# Tuning a minibinder against WbpP

The target is WbpP, a putative bacterial NAD-dependent epimerase/dehydratase.

Target sequence: MLNRFDAVCEALAREPKHWLITGVAGFVGSNLLEALLKLDQRVTGLDNFMTGYRHNLDEVRGLVTKQQWSRFRFIEGDIRHADDCAAAVSGVDHVLHEAALGSVPRSVRDPITTHEVNNSGFLQMLVAARDAKVSSFTYAASSSTYGDHPDLPKVEEKIGRPLSPYAVTKLCNELYAEVFSRTYGFDSIGLRYFNVFGPRQDPNGAYAAVIPLWTAALIRDEDVHINGDGETSRDFCFVDNVVKANILAATADASAKNQVYNVAVGDRTTLNDLYRALQEALATQGVFNDRAPKYRDFRIGDVRHSQASVAKAERLLGYTDRVRILDGLQRTMPWYLRALRHEEPPCAALETSVTADARATVDRSA

Starting binder: MKMTREDFDELQEIVFKFFDSAEPGSPAAQADLQELIDYFKEFFPDASGFGATGDPDEVYDEMMLYLRKYEF

This is the structural model for those sequences.
């Protein structure tokens, strides 16, 4: 018996649609492009390369057939410009809006540019999509919207106050989406992403996330330092789950529209378990490292958990059969090995969009 | 450690300046973040699980939660 995702993919194969991916040269966007081209869909992509990379598109080109690649139209443009948005949505059935500046530290450093891209650009795209009468609009929301809300698991109806300029921009986008439904009858779906990982996540970006950081250390036979006793847990979401959620959202019934959904696995993985899972995934690639982690400020029970409820997405979108952490790491590990094995420091080509803003550091040696 | 208002204001400024000016993508940037975490913990020694992942998005939010809740 087919689950909803399999049934949707079969229907899309029989009747291909025209998709727009904004932020197509980014991490999530390039994985969406790969998946949709492999479903023989027609895809328009929009990116200005502020944080996206041409090599992500080149990698996808190598992962699909020449016929599938011929269905991809790339527009180098900017979501802040109405004409670029209008050109991008022309003839489109489904919009997947992934374009954003996704860094909390960047938003602290440059709140105005973050606002312009995340809010003004979102509104430009929302207006263009409404005017083109697209069949669906799905956008990247964020778990940062939960802010200072203390309860776990995180449930979509209970948010706190935002903690960063980045979180403010994402909350504002949810408010605009809601108002567009009431004012214009234009319904959309927001997807709040939790700890997404996978191929084409920049392993050498500023303040790399724990999975790329620890993977690099293990490949280089360096110590990993864990603050606390390692029993802090997170919900790590393999990017194929995000792809699934976007396709399910884009094809959802009207009753599932005009709301937001957590996109996560619904699991808790401790940092100790993550460390062991990384060692196991590396071992499947012939890289053996049995080094134990080092602990800083070790205290038993020194934990801070993050957990999301995925019950809403399961019920309303059919978001089931999620790829779990070990399988996701095993699928990602060949990509990490190619990206990390031949580099001792981050590659200069991967630093170009961010290095101009990071001229001063904290003047503290302690 | 109990902070004066001056200590608190200085800590906030150090945190802000770090995230305002951090140099991305280098091992030095990761080491500088860990130094900030260690310094911050001097003022919040009871912080549970603080900085555990080293993820700068999480670290910033964690620091804001502690600063926001501090009572003199």
């Amino acid at each position: 018996m087919l689950n909803r995702f399999d049934a949707v993919c079969e229907a899309l194969a029989r009747e291909p649609k025209h998709w727009l991916i904004t932020g197509v040269a980014g991490f999530v966007g390039s994985n969406l492009l790969e998946a949709l081209l492999k479903l023989d869909q027609r895809v328009t992509g929009l990116d200005n390369f502020m944080t996206g990379y041409r090599h992500n598109l080149d990698e996808v080109r190598g992962l699909v057939t020449k016929q599938q690649w011929s269905r991809f139209r790339f527009i180098e443009g900017d979501i802040r410009h109405a004409d670029d948005c209008a050109a991008a949505v022309s003839g489109v059935d489904h919009v997947l809006h992934e374009a954003a500046l996704g860094s909390v530290p960047r938003s602290v450093r440059d709140p105005i540019t973050t606002h312009e891209v995340n809010n003004s650009g979102f509104l430009q795209m929302l207006v263009a999509a409404r005017d083109a009468k697209v069949s669906s609009f799905t956008y990247a929301a964020s778990s940062s919207t939960y802010g200072d809300h203390p309860d776990l698991p995180k449930v979509e109806e209970k948010i706190g106050r935002p903690l960063s300029p980045y979180a403010v921009t994402k909350l504002c986008n949810e408010l605009y989406a809601e108002v567009f439904s009431r004012t214009y009858g234009f319904d959309s779906i927001g997807l709040r992403y939790f700890n997404v990982f996978g191929p084409r996540q920049d392993p050498n970006g500023a303040y790399a996330a724990v999975i790329p950081l620890w993977t690099a250390a293990l490949i280089r036979d360096e110590d990993v330092h864990i603050n606390g006793d390692g029993e802090t847990s997170r919900d790590f979401c393999f990017v194929d789950n995000v792809v699934k959620a976007n396709i399910l959202a884009a094809t959802a019934d009207a009753s599932a529209k005009n709301q937001v959904y957590n996109v996560a696995v619904g699991d808790r993985t401790t940092l100790n378990d993550l460390y062991r899972a990384l060692q196991e995934a590396l071992a499947t690639q012939g890289v053996f490292n049995d080094r134990a982690p080092k602990y800083r400020d070790f205290r038993i029970g020194d934990v801070r958990h993050s957990q999301a409820s995925v019950a809403k997405a399961e019920r309303l979108l059919g978001y089931t059969d999620r790829v779990r952490i070990l399988d996701g790491l095993q699928r990602t590990m060949p990509w990490y090995l190619r990206a990390l094995r031949h580099e001792e420091p981050p590659c200069a080509a991967l630093e170009t969009s961010v290095t101009a803003d990071a001229r001063a550091t904290v003047d503290r040696s302690a | 450690m109990k902070m004066t208002r001056e200590d608190f204001d200085e800590l906030q400024e150090i945190v802000f300046k770090f995230f305002d000016s951090a140099e991305p993508g280098s091992p030095a940037a990761q080491a500088d973040l860990q130094e900030l975490i260690d310094y911050f913990k001097e003022f919040f020694p009871d912080a549970s699980g603080f900085g555990a992942t080293g993820d700068p998005d999480e670290v910033y939010d964690e620091m804001m939660l502690y600063l926001r809740k501090y009572e003199f």

Every structure and binding effect described here is computed, not measured.

## Helices 3 and 2

The first candidate swaps the binder's Asp61 to Ala, which seems to diminish predicted affinity. In helix 3, Asp61 rests against the target's Leu163, which alanine hardly reaches. The pose shifts, and binder Thr53 leaves target Arg234. Position 61 may need more reach than a methyl group offers. The starting design remains the current lead.

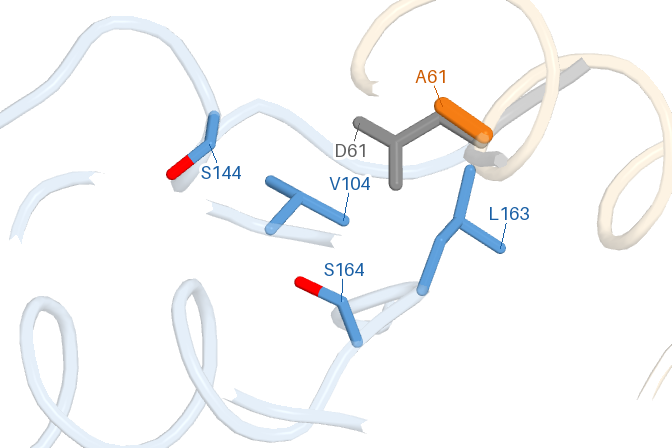
Asp61 to Ala, with the old side chain gray, the new one orange, and target residues, including Leu163 and Ser164, blue. Throughout, dashed lines are the polar contacts of just the one model drawn; the description keeps to bonds found in a majority of the models.

Swapping Ile14 to Val, Glu35 to Met and Asp38 to Pro together weakens modelled affinity. Position 14 has no stable target contact either way. In helix 2, Met35 gives up a contact with target Ala366, while Pro38 removes a negative charge near target Asp297. That relief should help, but proline lacks the backbone NH that helices use for hydrogen bonding. The effects cannot be separated, and all three swaps are dropped.

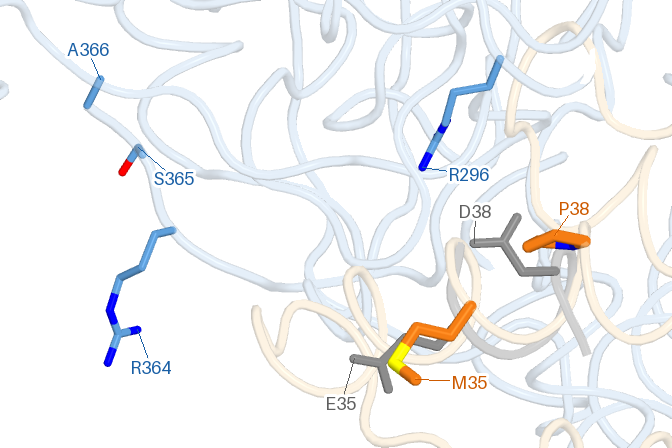
Glu35 to Met and Asp38 to Pro, with target Arg296 and Ala366.

## Helix 1 and the loop before helix 3

The candidate combining Ala22 to Gly, Phe50 to Asp and Pro56 to Thr underperforms the current lead in predicted binding and is set aside. Ala22 and Pro56 both lie against target Tyr207, Pro56 also meets target Pro105, and their replacements keep little of this. In the loop, Asp50 hydrogen-bonds to target Thr232 but sits near the like charge of target Asp229. The pose shifts, and new polar contacts apparently fail to repay the losses.

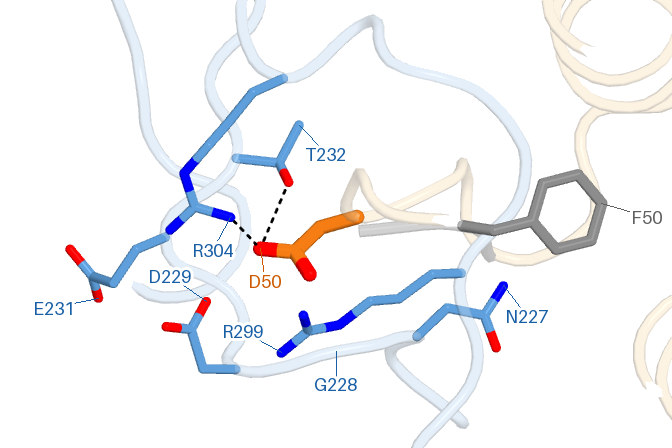
Phe50 to Asp, with the old binder laid onto the new pose near target Asn227, Asp229 and Thr232.

For Pro24 to Leu, computed binding shows no clear movement. This helix 1 position trades the target's Ala358 for its Pro105 as the pose shifts, plausibly exchanging nonpolar contacts of similar worth. The swap is not kept.

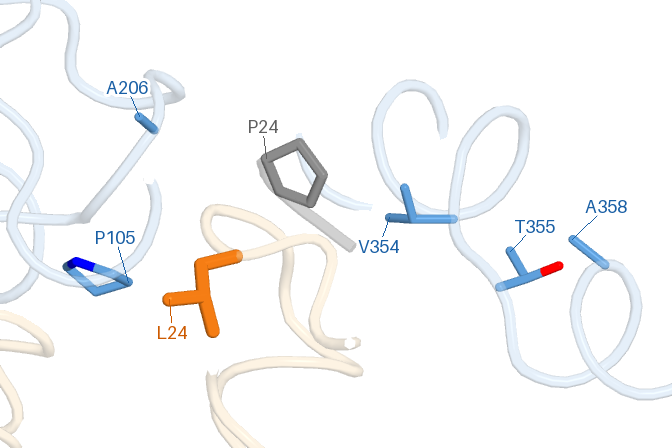
Pro24 to Leu, with target Pro105 and Ala358.

Combining Phe19 to Lys, Asp38 to Ser and Gly49 to Pro seems to diminish predicted affinity sharply. In the current lead, Phe19 covers target Pro105 and Val108, Asp38 lies near target Asp297, and the Gly49 backbone hydrogen-bonds to target Asp302. The candidate cannot be placed reliably, so explanations are tentative: lysine puts charge on a nonpolar patch, and proline restricts the loop's backbone. None is kept.

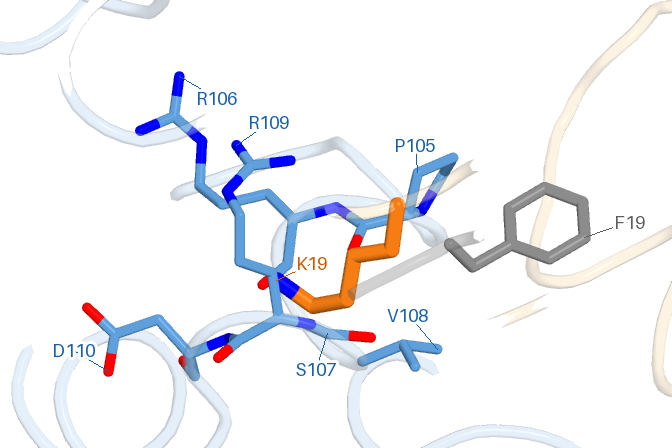
Phe19 to Lys, laid onto the earlier design's pose beside target Pro105 and Val108.

Asp20 to Glu leaves modelled affinity about as it is. Both acids only graze the target's Val108 and Arg109, so the extra methylene appears to buy little. Added contacts at binder Lys41 and Ser48 make no evident difference, and Asp20 stays.

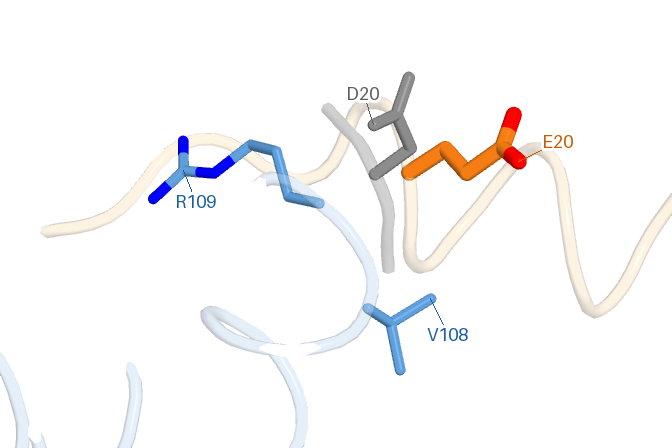
Asp20 to Glu, with target Val108 and Arg109.

The Asp55 to Val candidate falls far below the current lead in predicted binding and is discarded. Asp55 only brushes target Ala209, and the candidate has no dependable pose, so contacts do not explain the drop. Aspartate just before a helix often caps it, and valine may remove such support from helix 3.

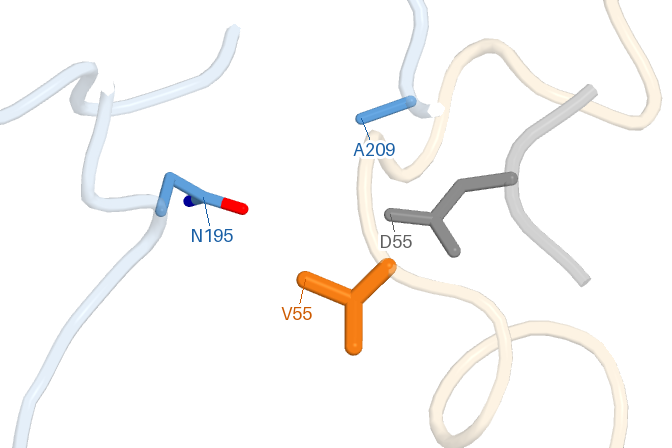
Asp55 to Val, laid onto the earlier design's pose near target Asn195 and Ala209.

With Pro24 to Asp, computed binding moves upward. Asp24 gives up proline's contact with target Ala358 and merely skims target Asn204, but the pose shifts and binder Asp20 forms a salt bridge with target Arg109. The benefit may therefore be indirect. This candidate becomes the current lead.

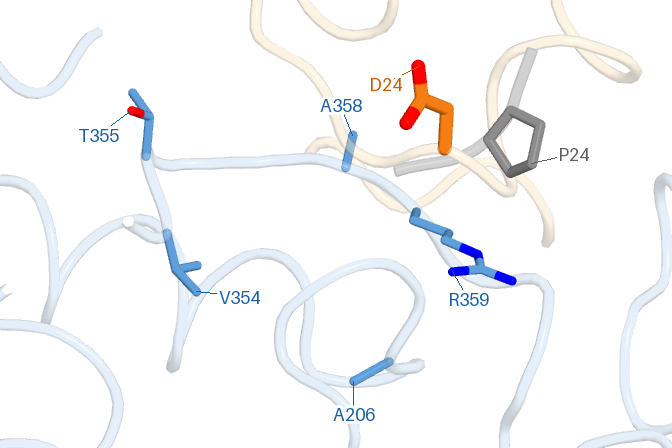
Pro24 to Asp, with target Ala206, Ala358 and Arg359.

Swapping Asp24 to Lys, Gln30 to Lys and Arg68 to Asn seems to reduce predicted affinity. Lys24 makes only glancing contacts, Lys30 settles against target Ala206, and Asn68 loses arginine's salt bridge to target Asp148. The pose shifts, and binder Asp20 separates from target Arg109. Either broken charge pair could contribute, and the current lead stands.

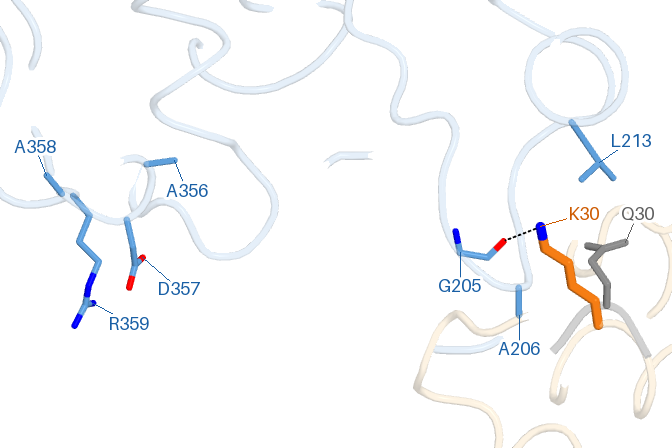
Gln30 to Lys, with target Ala206 and Leu213.

Asp24 to His weakens modelled affinity. Histidine leans on target Tyr207, more contact than aspartate makes, yet the bridge from binder Asp20 to target Arg109 disappears again. This suggests that position 24 matters through its effect on that pair. Asp24 stays.

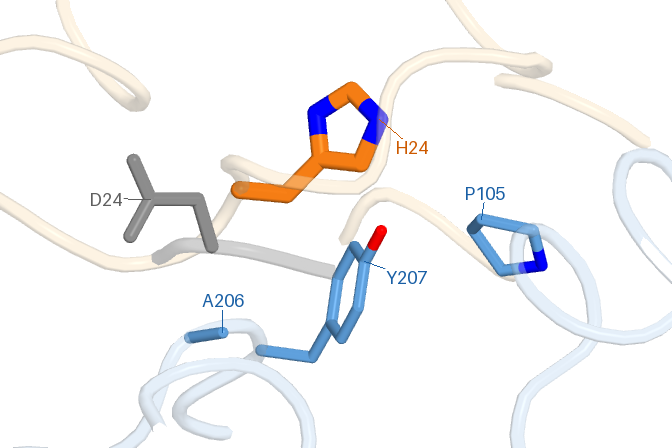
Asp24 to His, with the old binder laid onto the new pose near target Pro105 and Tyr207.

## The loop and its surrounding helices

The Ala47 to Ile candidate outperforms the current lead in predicted binding. Ala47 has no lasting target contact, whereas Ile47 hydrogen-bonds through its backbone to target Arg299. Binder Ser48 gains a backbone bond to target Arg304, and binder Glu23 pairs with target Arg109. Since the loop's gains involve its backbone, the branched side chain may favor a useful loop shape. Ile47 is carried forward.

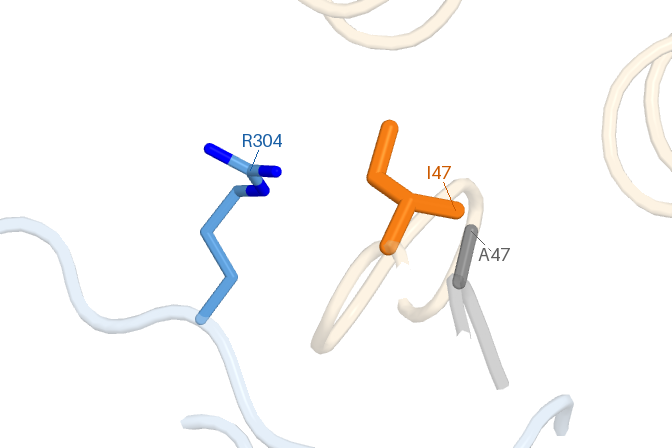
Ala47 to Ile, with target Arg304.

For Asp20 to Glu, Gln30 to Glu and Gly49 to Asp together, computed binding heads downward. Glu20 loses the salt bridge to target Arg109, and Glu30 leaves target Leu213. Asp49 trades glycine's bond to target Asp302 for bonds to target Thr232 and Arg304, while binder Ile47 and Ser48 each lose a hydrogen bond. The new bonds may come at the expense of the loop's fit, though no single swap can be blamed. All are dropped.

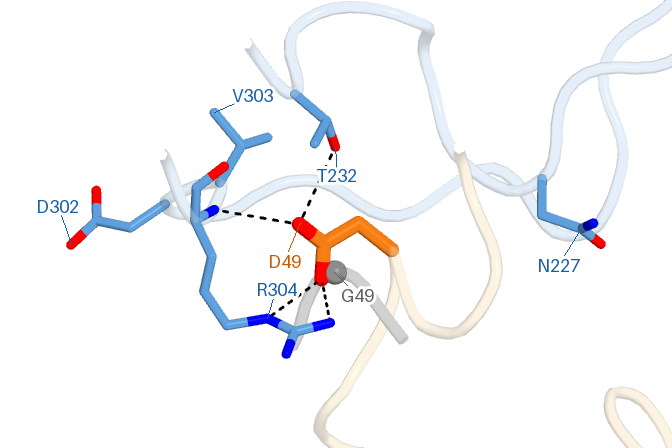
Gly49 to Asp, with target Thr232, Asp302 and Arg304.

Combining Val15 to Phe, Ser26 to Asp and Lys41 to Ala seems to enhance predicted affinity. Neither Val15 nor Ser26 holds a target contact, but Phe15 reaches target Pro105 from helix 1, and Asp26 grazes target Tyr207. Ala41 gives up a salt bridge to target Asp297. In the shifted pose, binder Phe16 also meets Pro105, binder Ile37 meets target Asn227, and binder Asp46 pairs backbones with target Asp302. These gains plausibly outweigh the losses, which include binder Glu23's bridge to target Arg109. The three swaps enter the current lead together, their separate contributions unknown.

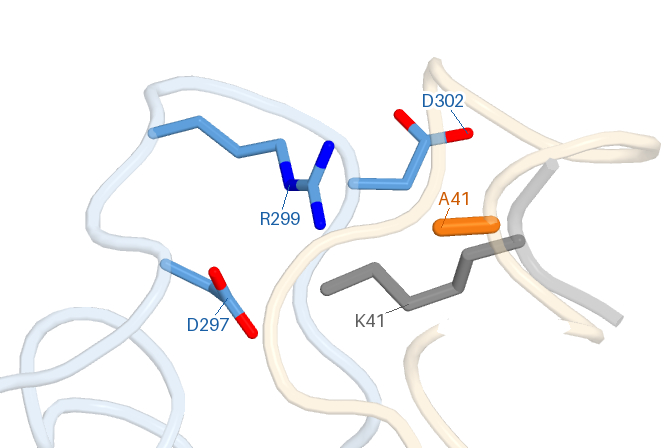
Lys41 to Ala, with target Asp297, Arg299 and Asp302.

Gln30 to Tyr leaves modelled affinity essentially unchanged. Both side chains rest on target Leu213 from helix 2, so the ring appears to add little. The binder's loop gains a contact at Ser48 and loses the backbone bond at Asp46. Gln30 stays.

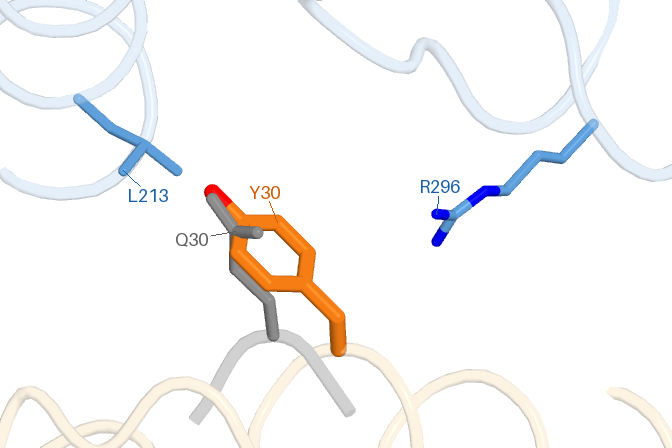
Gln30 to Tyr, with target Leu213 and Arg296.

The Glu62 to Gln candidate trails the current lead in predicted binding. In helix 3, Glu62 forms a salt bridge with target Arg234 and lies against target Arg304. Glutamine, similar in size but neutral, scarcely reaches Arg234. The pose shifts and the loop loses backbone bonds to target Asp302, suggesting that the charge helps anchor this region. Glu62 stays.

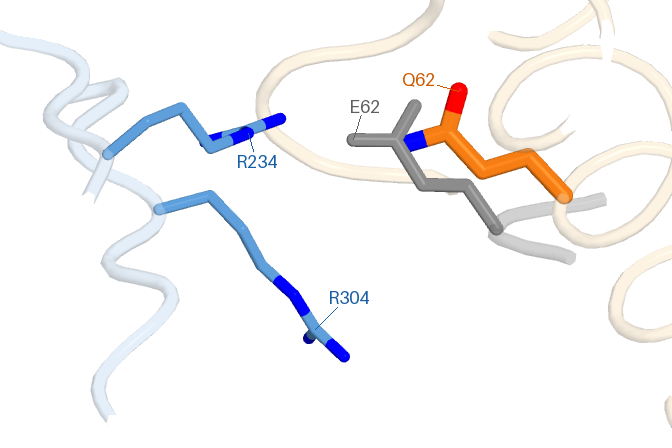
Glu62 to Gln, with target Arg234 and Arg304.

## The whole interface

The best design carries Val15 to Phe, Pro24 to Asp, Ser26 to Asp, Lys41 to Ala and Ala47 to Ile. Its predicted binding is far better than the starting design's, and its interface is modelled with confidence.

Final binder: MKMTREDFDELQEIFFKFFDSAEDGDPAAQADLQELIDYFAEFFPDISGFGATGDPDEVYDEMMLYLRKYEF

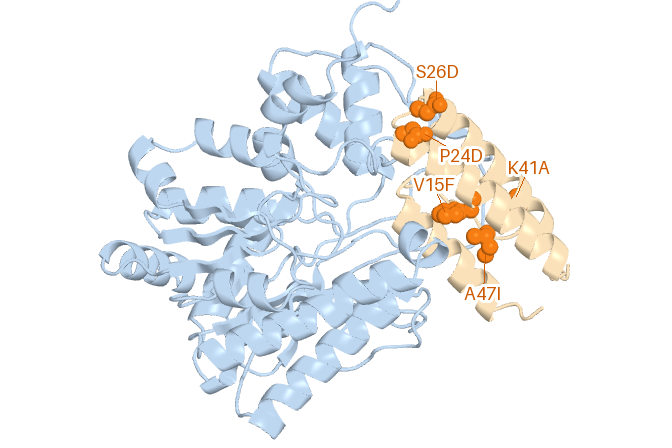
The final complex, with the target pale blue, the binder pale orange, and side chains that differ from the start as orange spheres.

The predictions favor aromatic side chains over the target's Val104, Pro105 and Val108, supplied by binder Phe15, Phe16, Phe19 and Tyr60. They also favor acids facing the target's arginines: binder Asp20 with Arg109, Glu23 with Arg106, and Glu58 and Glu62 with Arg234. Binder Arg68 adds the reverse pairing with target Asp148. Aspartate at binder position 24 and isoleucine at 47 appear to help by positioning other groups, including the loop backbone beside target Arg299 and Asp302.

The predictions argue against neutralizing binder Glu62, trimming Asp61 to alanine, or placing valine at 55 or histidine at 24. Less certainly, because these swaps come in groups, they discourage lysine at 19, proline within helix 2, and replacing Gly49.